Mutating a minibinder against a MarR family regulator

The starting design is a helical minibinder of 66 residues: GLTAEEFDERMDELFDKLDAARGDPEKMKAIKEEMYELMQEFKESGNATENDKMMIEYMEQLLPEE

Its target is a DNA-binding MarR family transcriptional regulator from Streptosporangiales, or possibly one domain of it: MEKAWLEPDEQDVWRGFLRMNAWIYDELEHDLRTRDGLSLIEYGILAHLSEAPGQRMRMRNLAETVIVSKSRLSHQIARLERDGNVRRENCEDDRRGFWAILTDKGAETLGRAAPGHATRVRSLMFDRLSREQVDQLRKIVDTLGGDHPDQGVRRGGRGGGREARGDRTTPD

Predicted complex (target, then binder):
């Protein structure tokens, strides 16, 4: 006897989640491209580099953090490098490795984009939620994510970057 | 020829398709072949910088395993 994969209310929630996620990423991607000339994944790359020690990351670690393939990351880095926002360096003793390094221009690009991006994230999501709903969403994200959300949200072709949480840099 | 902007847009679309094809090796292979052809077209376009060509070579080494 076959049983249903999802109960009707679970199916409604799942479809709503997928549709909401797709819509939010599309809105953020459009806004970033229109306002700042960045894709959402490019924004996420700059944000992660800005948070990293020395404002640099090994390409493989960055790909894991943003949750994209190494080849996709390479493509995105090439675009960012053409714009002067990132540069590469070969690892000193590892011909297969590269550092991706945030330039001063890249930090300025991120600094200009971040306020508008954060405002848009707030308007699309947090302005519409009660405090209780935000607390519940936090619990849901923690349960489903297994780890803290700093692993990134998604690696879809159009939007794999982190939410604009404003890159906390406060030391311990 | 193919501009960097056109190359980037088409590569973005192909990466999206590759992600959507995850779990289907035959579809993934076909998409990777399309990506390879596009990368060769861009390298030959006269619009690829030396850095672009180096990153394409790096991607060519990575894609077969992904």
């Amino acid at each position: 006897m076959e049983k249903a994969w999802l109960e009707p209310d679970e199916q409604d929630v799942w479809r709503g989640f997928l549709r909401m996620n797709a819509w939010i990423y599309d809105e953020l991607e459009h806004d970033l491209r229109t306002r700042d000339g960045l894709s959402l994944i490019e924004y996420g790359i700059l944000a992660h580099l800005s948070e990293a020690p020395g404002q640099r990351m090994r390409m493989r670690n960055l790909a894991e953090t943003v949750i994209v393939s190494k080849s996709r990351l390479s493509h995105q880095i090439a675009r960012l490098e053409r714009d002067g926002n990132v540069r590469r360096e070969n690892c000193e003793d590892d011909r297969r490795g590269f550092w991706a390094i945030l330039t001063d221009k890249g930090a300025e690009t991120l600094g200009r984009a971040a306020p508008g991006h954060a405002t848009r994230v707030r308007s699309l999501m947090f302005d519409r939620l009660s405090r209780e709903q935000v607390d519940q969403l936090r619990k849901i994200v923690d349960t489903l994510g297994g780890d803290h959300p700093d692993q990134g949200v998604r690696r879809g072709g159009r939007g794999g970057g982190r939410e604009a949480r404003g890159d906390r840099t406060t030391p311990d | 020829g193919l501009t960097a902007e056109e190359f980037d847009e088409r590569m973005d679309e192909l990466f999206d398709k590759l992600d959507a094809a995850r779990g289907d090796p035959e579809k993934m292979k076909a998409i990777k072949e399309e990506m390879y052809e596009l990368m060769q077209e861009f390298k030959e376009s006269g619009n690829a910088t030396e850095n672009d060509k180096m990153m394409i070579e790096y991607m060519e080494q990575l894609l077969p395993e992904e």

Binder helices 1 and 3 lie against the arginine-rich target helix running from K70 to R82. The binder's D8, D12, D16, D19 and D52 form salt bridges with those arginines, while its M11, F15, M55 and M59 gather around target S74 and H75. Every structure and outcome here comes from computational prediction rather than measurement. Each mutant is made from, and compared with, the best design so far, called the parent sequence.

Mutant 1. Binder F15 rests against target S71, R72 and H75, while L62 touches target K70 and S71, and E66 hydrogen-bonds to both. Which way does affinity move with F15Y/L62M/E66K? Result: Sharply downward, by prediction, and no reliable binding arrangement emerges. The charge reversal at position 66 may contribute, but the three effects cannot be separated.

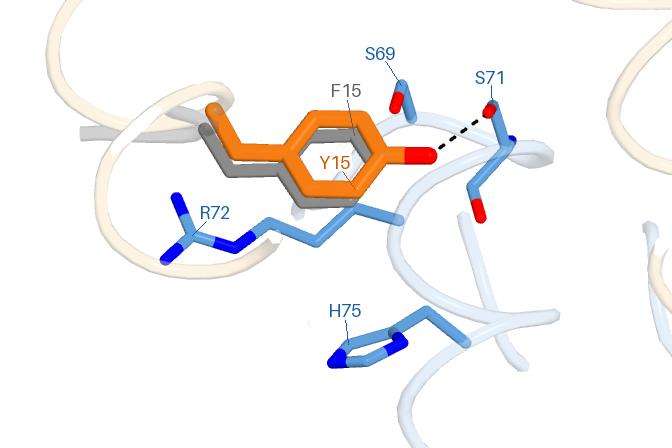
F15Y is shown near target S69, S71, R72 and H75, with the old side chain gray, the new one orange and target residues blue. Here and below, any dashes link polar atoms that lie close in one sampled model; the text counts only contacts that most of the models share.

Mutant 2. Binder E66 hydrogen-bonds to the backbone of target K70 and S71 and to the S71 side chain. Following E66Q, how does the binder compare with the parent sequence? Result: It is predicted to bind worse, and its placement becomes uncertain. Glutamine is similar in size but neutral, which suggests that the negative charge matters. Carboxylates generally suit the exposed backbone NH groups at the start of a helix.

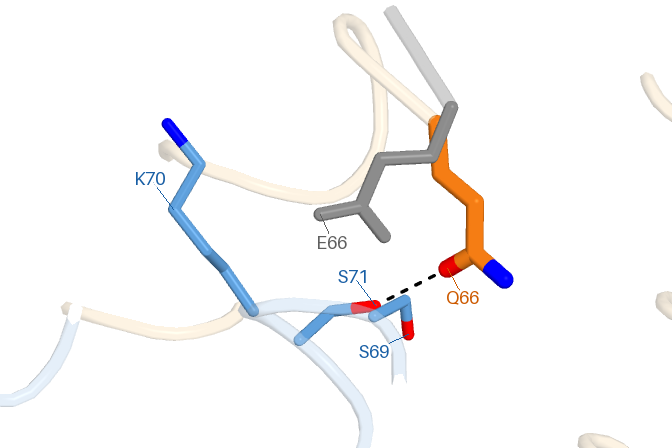
E66Q is shown beside target S69, K70 and S71.

Mutant 3. Binder M54 lies against target R88, and E60 has no lasting target contact. If M54Q/E60T were the only difference, would binding remain the same? Result: No, it is predicted to increase, and both mutations enter the parent sequence. Q54 meets target F98, and binder N51 gains a backbone hydrogen bond with target R88. A polar amide may suit the arginine's surroundings better than methionine, although E60T could also contribute.

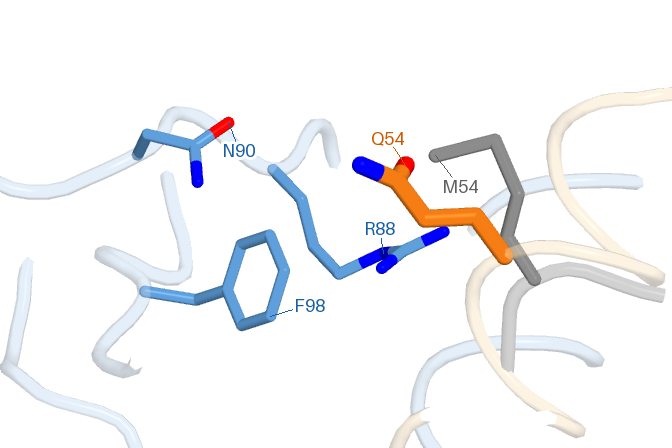
M54Q is shown with target R88, N90 and F98.

Mutant 4. Binder M59, in helix 3, nestles against target S71, S74 and H75. Does M59I weaken binding? Result: Yes, predicted binding falls steeply. I59 keeps S74 and H75 but misses S71. Binder L63 also loses S71, and N51 loses target E81 and R88. The shorter, branched isoleucine may shift how helix 3 sits in this parent sequence.

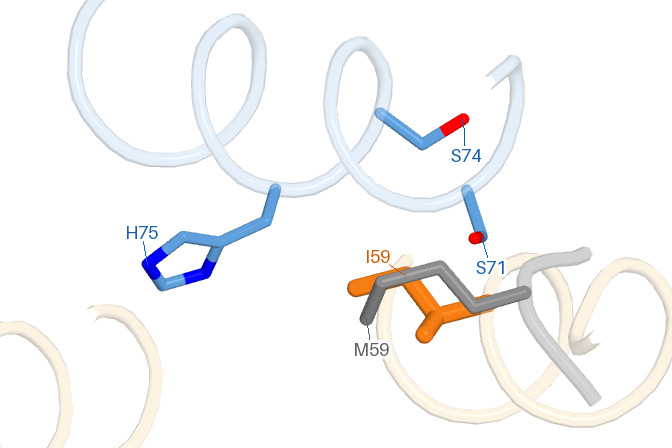
M59I is shown with target S71, S74 and H75.

Mutant 5. Binder Y58 touches target S74 and F98, next to where binder M59 meets S71, S74 and H75. Which way does affinity move with Y58M/M59I? Result: Far downward in the prediction. M58 retains only F98 and I59 only H75, so neither covers target S74. Binder N51 again loses its contacts, and E66 loses its bond to the target K70 backbone. Given mutant 4, M59I could be enough to explain the decline.

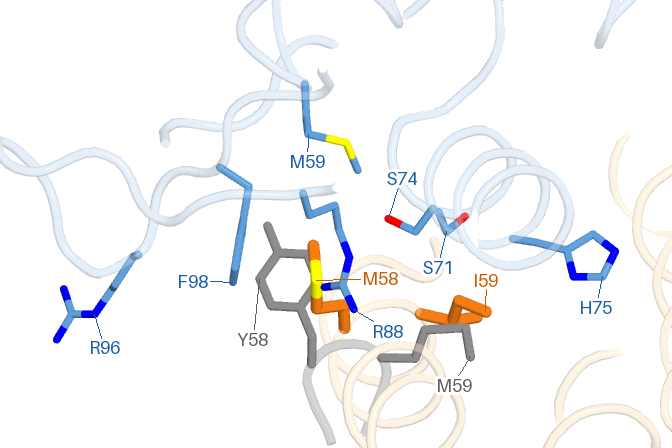
Binder mutations Y58M/M59I are shown with target residues including S71, S74, H75, R88 and F98.

Mutant 6. Binder D8, in helix 1, touches target H75 and forms salt bridges with R79 and R82. Y58 contacts target S74 and F98, and L62 contacts target K70 and S71. Following D8F/Y58M/L62Q, how does the binder compare? Result: It is expected to bind better, and it becomes the parent sequence. F8 spreads across target H75, A78, R79 and R82, while M58 keeps F98. Q62 adds hydrogen bonds to target S74 and the S71 backbone. Elsewhere, binder D12 gains a salt bridge to target R33, and Q54 a hydrogen bond to target R88. Broader packing and new polar bonds plausibly outweigh the lost salt bridges, but no single mutation can take the credit.

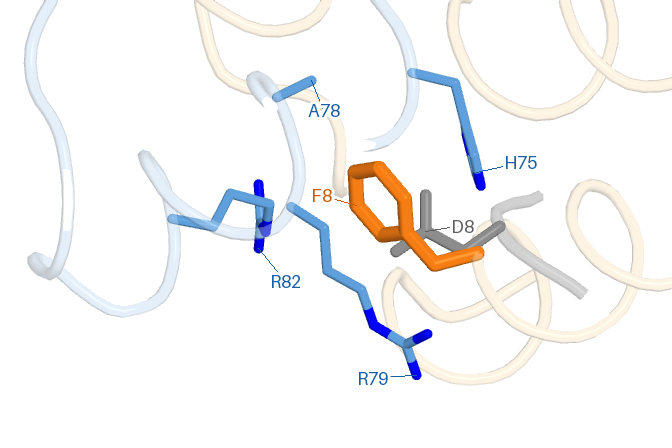
D8F is shown with target H75, A78, R79 and R82.

Mutant 7. In binder helix 1, F8 covers target H75, A78, R79 and R82, F15 touches target S71, R72 and H75, and D19 pairs with R72. With F8L/F15Y/D19I, would binding remain the same? Result: No, it is predicted to decrease greatly, leaving no dependable model of the complex. A smaller side chain at 8, an added hydroxyl at 15 and a lost charge at 19 could each be responsible.

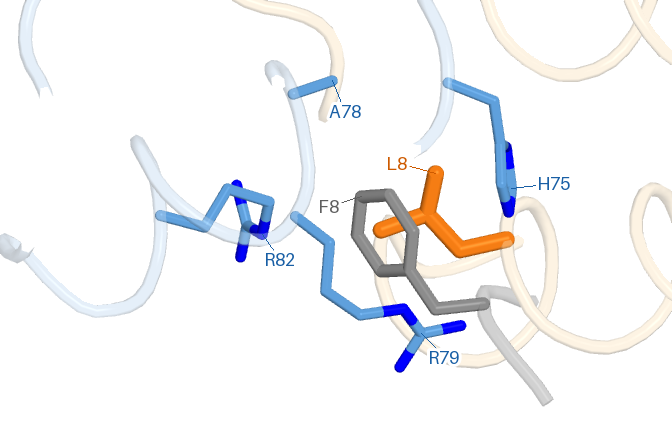
F8L is shown with target H75, A78, R79 and R82.

Mutant 8. Binder N51 touches target E81, M55 sits among target S74, I77, A78 and R88, and E66 bonds to target K70 and S71. Does N51K/M55Y/E66S weaken binding? Result: Yes, the computed loss is large, and the binder cannot be placed with confidence. Tyrosine may be too bulky for the methionine's niche, though removing the E66 carboxylate or adding lysine may also hurt.

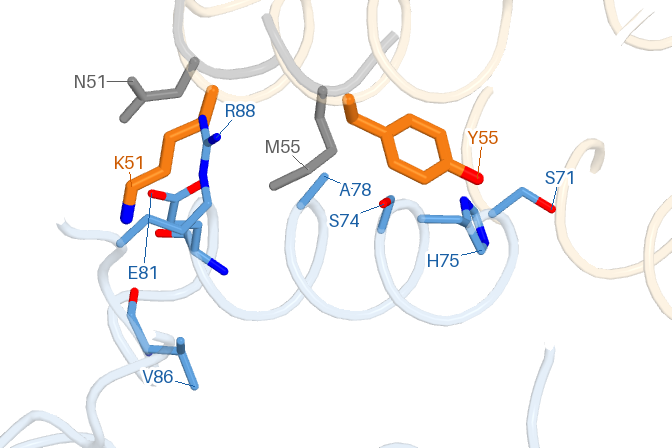
M55Y and N51K are overlaid on the earlier design's pose, near target S74, A78, E81 and R88.

Mutant 9. Binder D19 pairs with target R72, F42 in helix 2 grazes target R82, and M55 contacts target S74, I77, A78 and R88. Which way does affinity move with D19Y/F42Y/M55R? Result: Steeply downward, by prediction, with no trustworthy bound arrangement. Removing an acid and adding an arginine probably suits this positively charged surface poorly, although no mutation is tested alone.

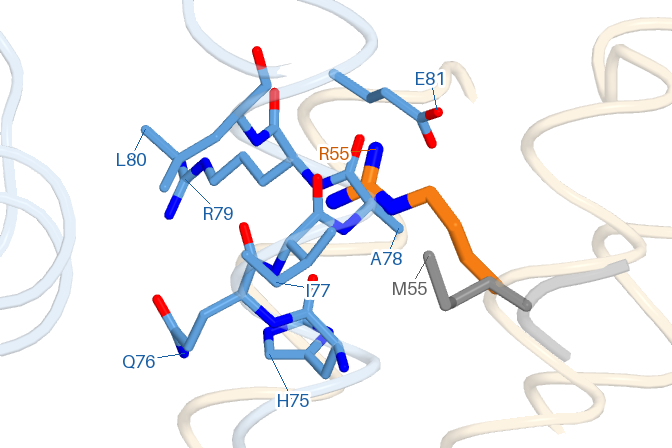
M55R is overlaid on the earlier design's pose, beside target residues H75 through E81.

Mutant 10. Binder N51, early in helix 3, leans on target E81. Following N51S, how does the binder compare? Result: It is predicted to bind comparably, and the parent sequence stays unchanged. S51 hydrogen-bonds to target E81 and R88, perhaps an even trade for the asparagine's packing.

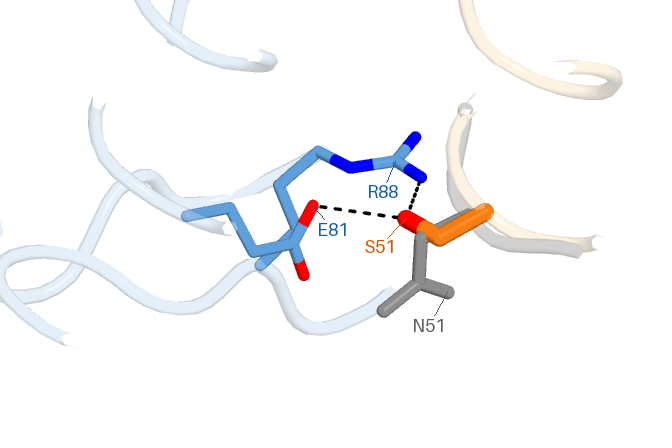
N51S is shown with target E81 and R88.

Mutant 11. Binder F7, in helix 1, makes no persistent contact with the target. If F7Y were the only difference, would binding remain the same? Result: No, predicted binding increases, and F7Y is carried forward. Y7 also lacks a regular target partner, and binder M59 no longer touches target S71. The contacts do not explain this gain.

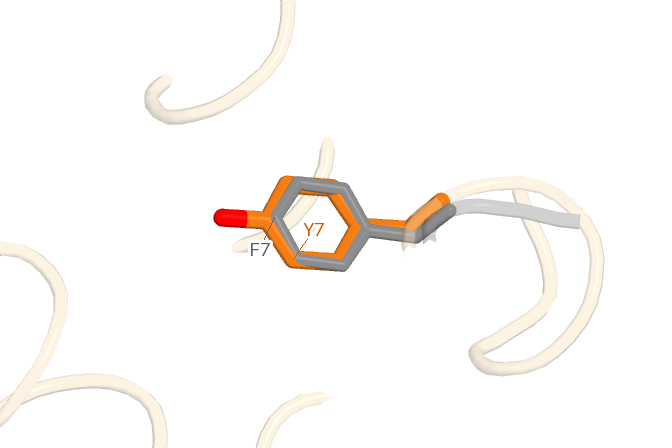
F7Y is shown, with no target residue near enough to draw.

Mutant 12. Binder D52, in helix 3, lies against target R82 and forms a salt bridge with it. Does D52E weaken binding? Result: Yes, severely in the prediction. E52 keeps the salt bridge but loses the packing. Because the charge is unchanged, the extra methylene probably spoils a close fit.

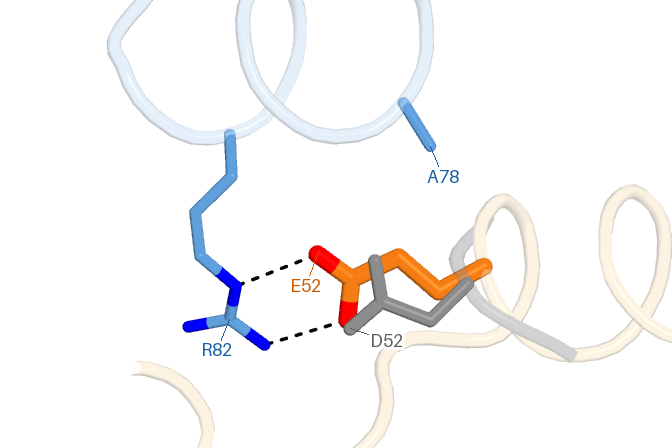
D52E is shown with target A78 and R82.

Mutant 13. Binder E6, in helix 1, has no stable target contact, and N51 touches target E81. Which way does affinity move with E6Q/N51S? Result: Predicted affinity stays about where it is, and neither mutation is kept. Q6 remains uninvolved and S51 again bonds to target E81 and R88, consistent with two neutral changes.

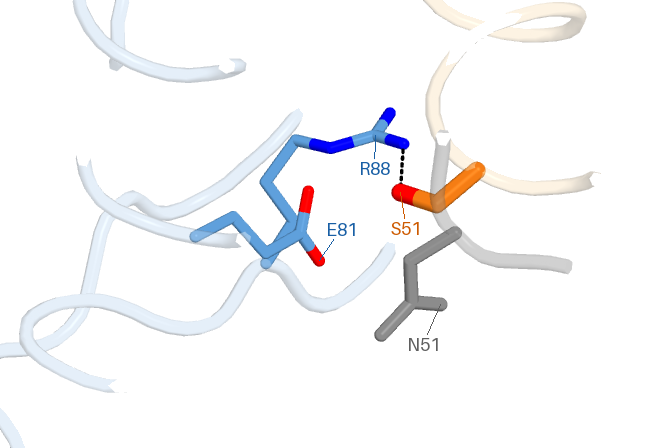
N51S is shown beside target E81 and R88.

Mutant 14. Binder F42 brushes target R82, and E66 hydrogen-bonds to target K70 and S71. Following F42E/E66A, how does the binder compare? Result: It is expected to bind far worse. Neither new residue holds a target contact. Alanine cannot supply the glutamate's hydrogen bonds, and a charge at 42 may disturb the binder's own packing.

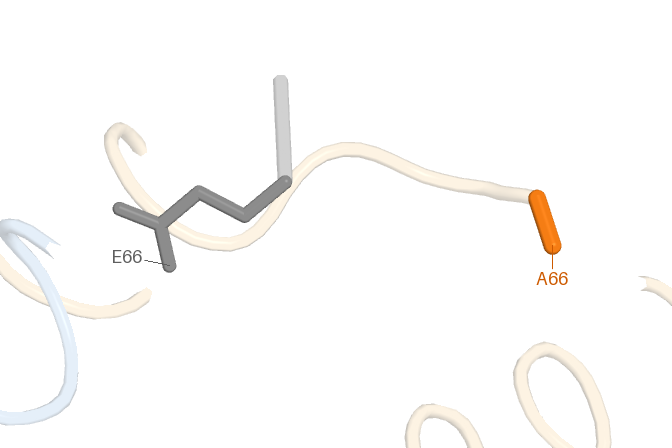
E66A is shown with the old binder overlaid on the new pose and no target residue near enough to draw.

Mutant 15. Binder E66 caps the target helix at K70 and S71. If E66R were the only difference, would binding remain the same? Result: No, it is predicted to decrease. R66 finds no lasting partner, and binder Q54 loses its hydrogen bond to target R88. As with glutamine, the likely cause is the missing carboxylate.

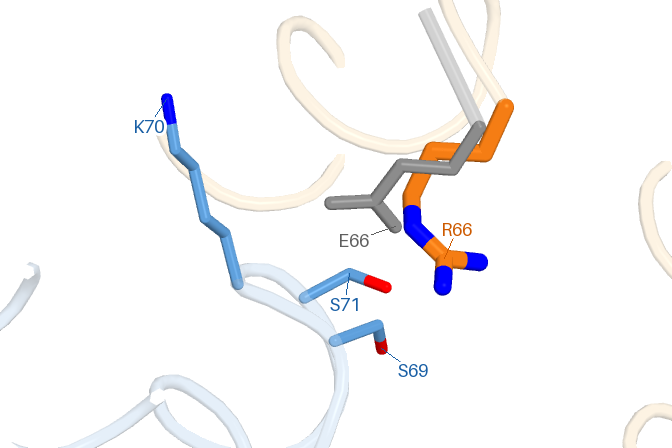
E66R is shown with target S69, K70 and S71.

Mutant 16. Binder N51 touches target E81, and binder M59 rests on target S74 and H75. Does N51S/M59I weaken binding? Result: No, modelled binding looks about the same, and the parent sequence is retained. S51 bonds to target E81 and R88, and I59 preserves both of the methionine's contacts. Unlike in mutant 4, position 59 has no S71 contact to lose, which may explain the tolerance. Compensation by N51S is also possible.

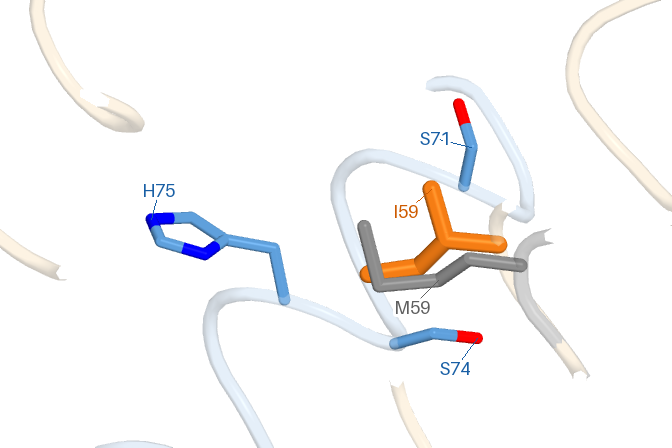
M59I is shown beside target S71, S74 and H75.

Mutant 17. Binder L63, late in helix 3, sits against target S71. Which way does affinity move with L63V? Result: Far downward, as computed. V63 only skims S71, binder Q62 loses its S71 packing and S74 hydrogen bond, and E66 loses its bond to the target K70 backbone. Leucine's reach probably helps seat this whole end of the binder.

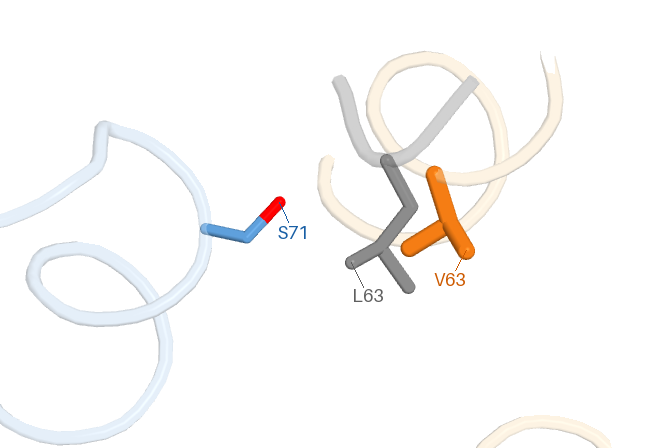
L63V is shown with target S71.

The best design overall is mutant 11, which carries F7Y/D8F/M54Q/Y58M/E60T/L62Q relative to the start: GLTAEEYFERMDELFDKLDAARGDPEKMKAIKEEMYELMQEFKESGNATENDKQMIEMMTQQLPEE

It is predicted to bind far better than the starting design, and its interface is modelled with confidence.

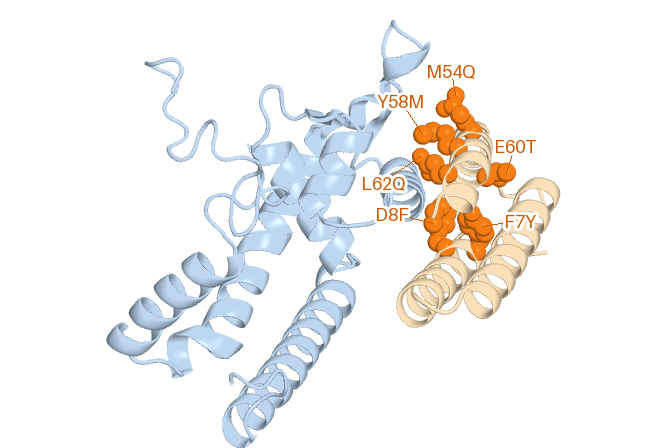
The final complex shows the target in pale blue, the binder in pale orange and the side chains that differ from the start as orange spheres.

For this target, the predictions favor a nonpolar patch bordered by acids. Binder F8, M11, F15 and M59 surround target H75, M55 fits beside target I77 and A78, and M58 meets target F98. Around them, binder D12, D16 and D19 pair with target arginines, and the short D52 fits against target R82. At the start of the target helix, the favored binder residues are glutamate at 66 and leucine at 63. Glutamines at 54 and 62 add hydrogen bonds, although they, like F8 and M58, arrive only in combination with other mutations. Tyrosine is preferred at 7 for reasons the contacts leave open, and position 51 accepts asparagine or serine.

The predictions argue against removing the acid at 66, lengthening it at 52 or shortening L63 to valine. Less directly, they disfavor tyrosine at 15 and aromatic or positive side chains at 55. Isoleucine at 59 is risky, since its predicted effect depends on the rest of the binder.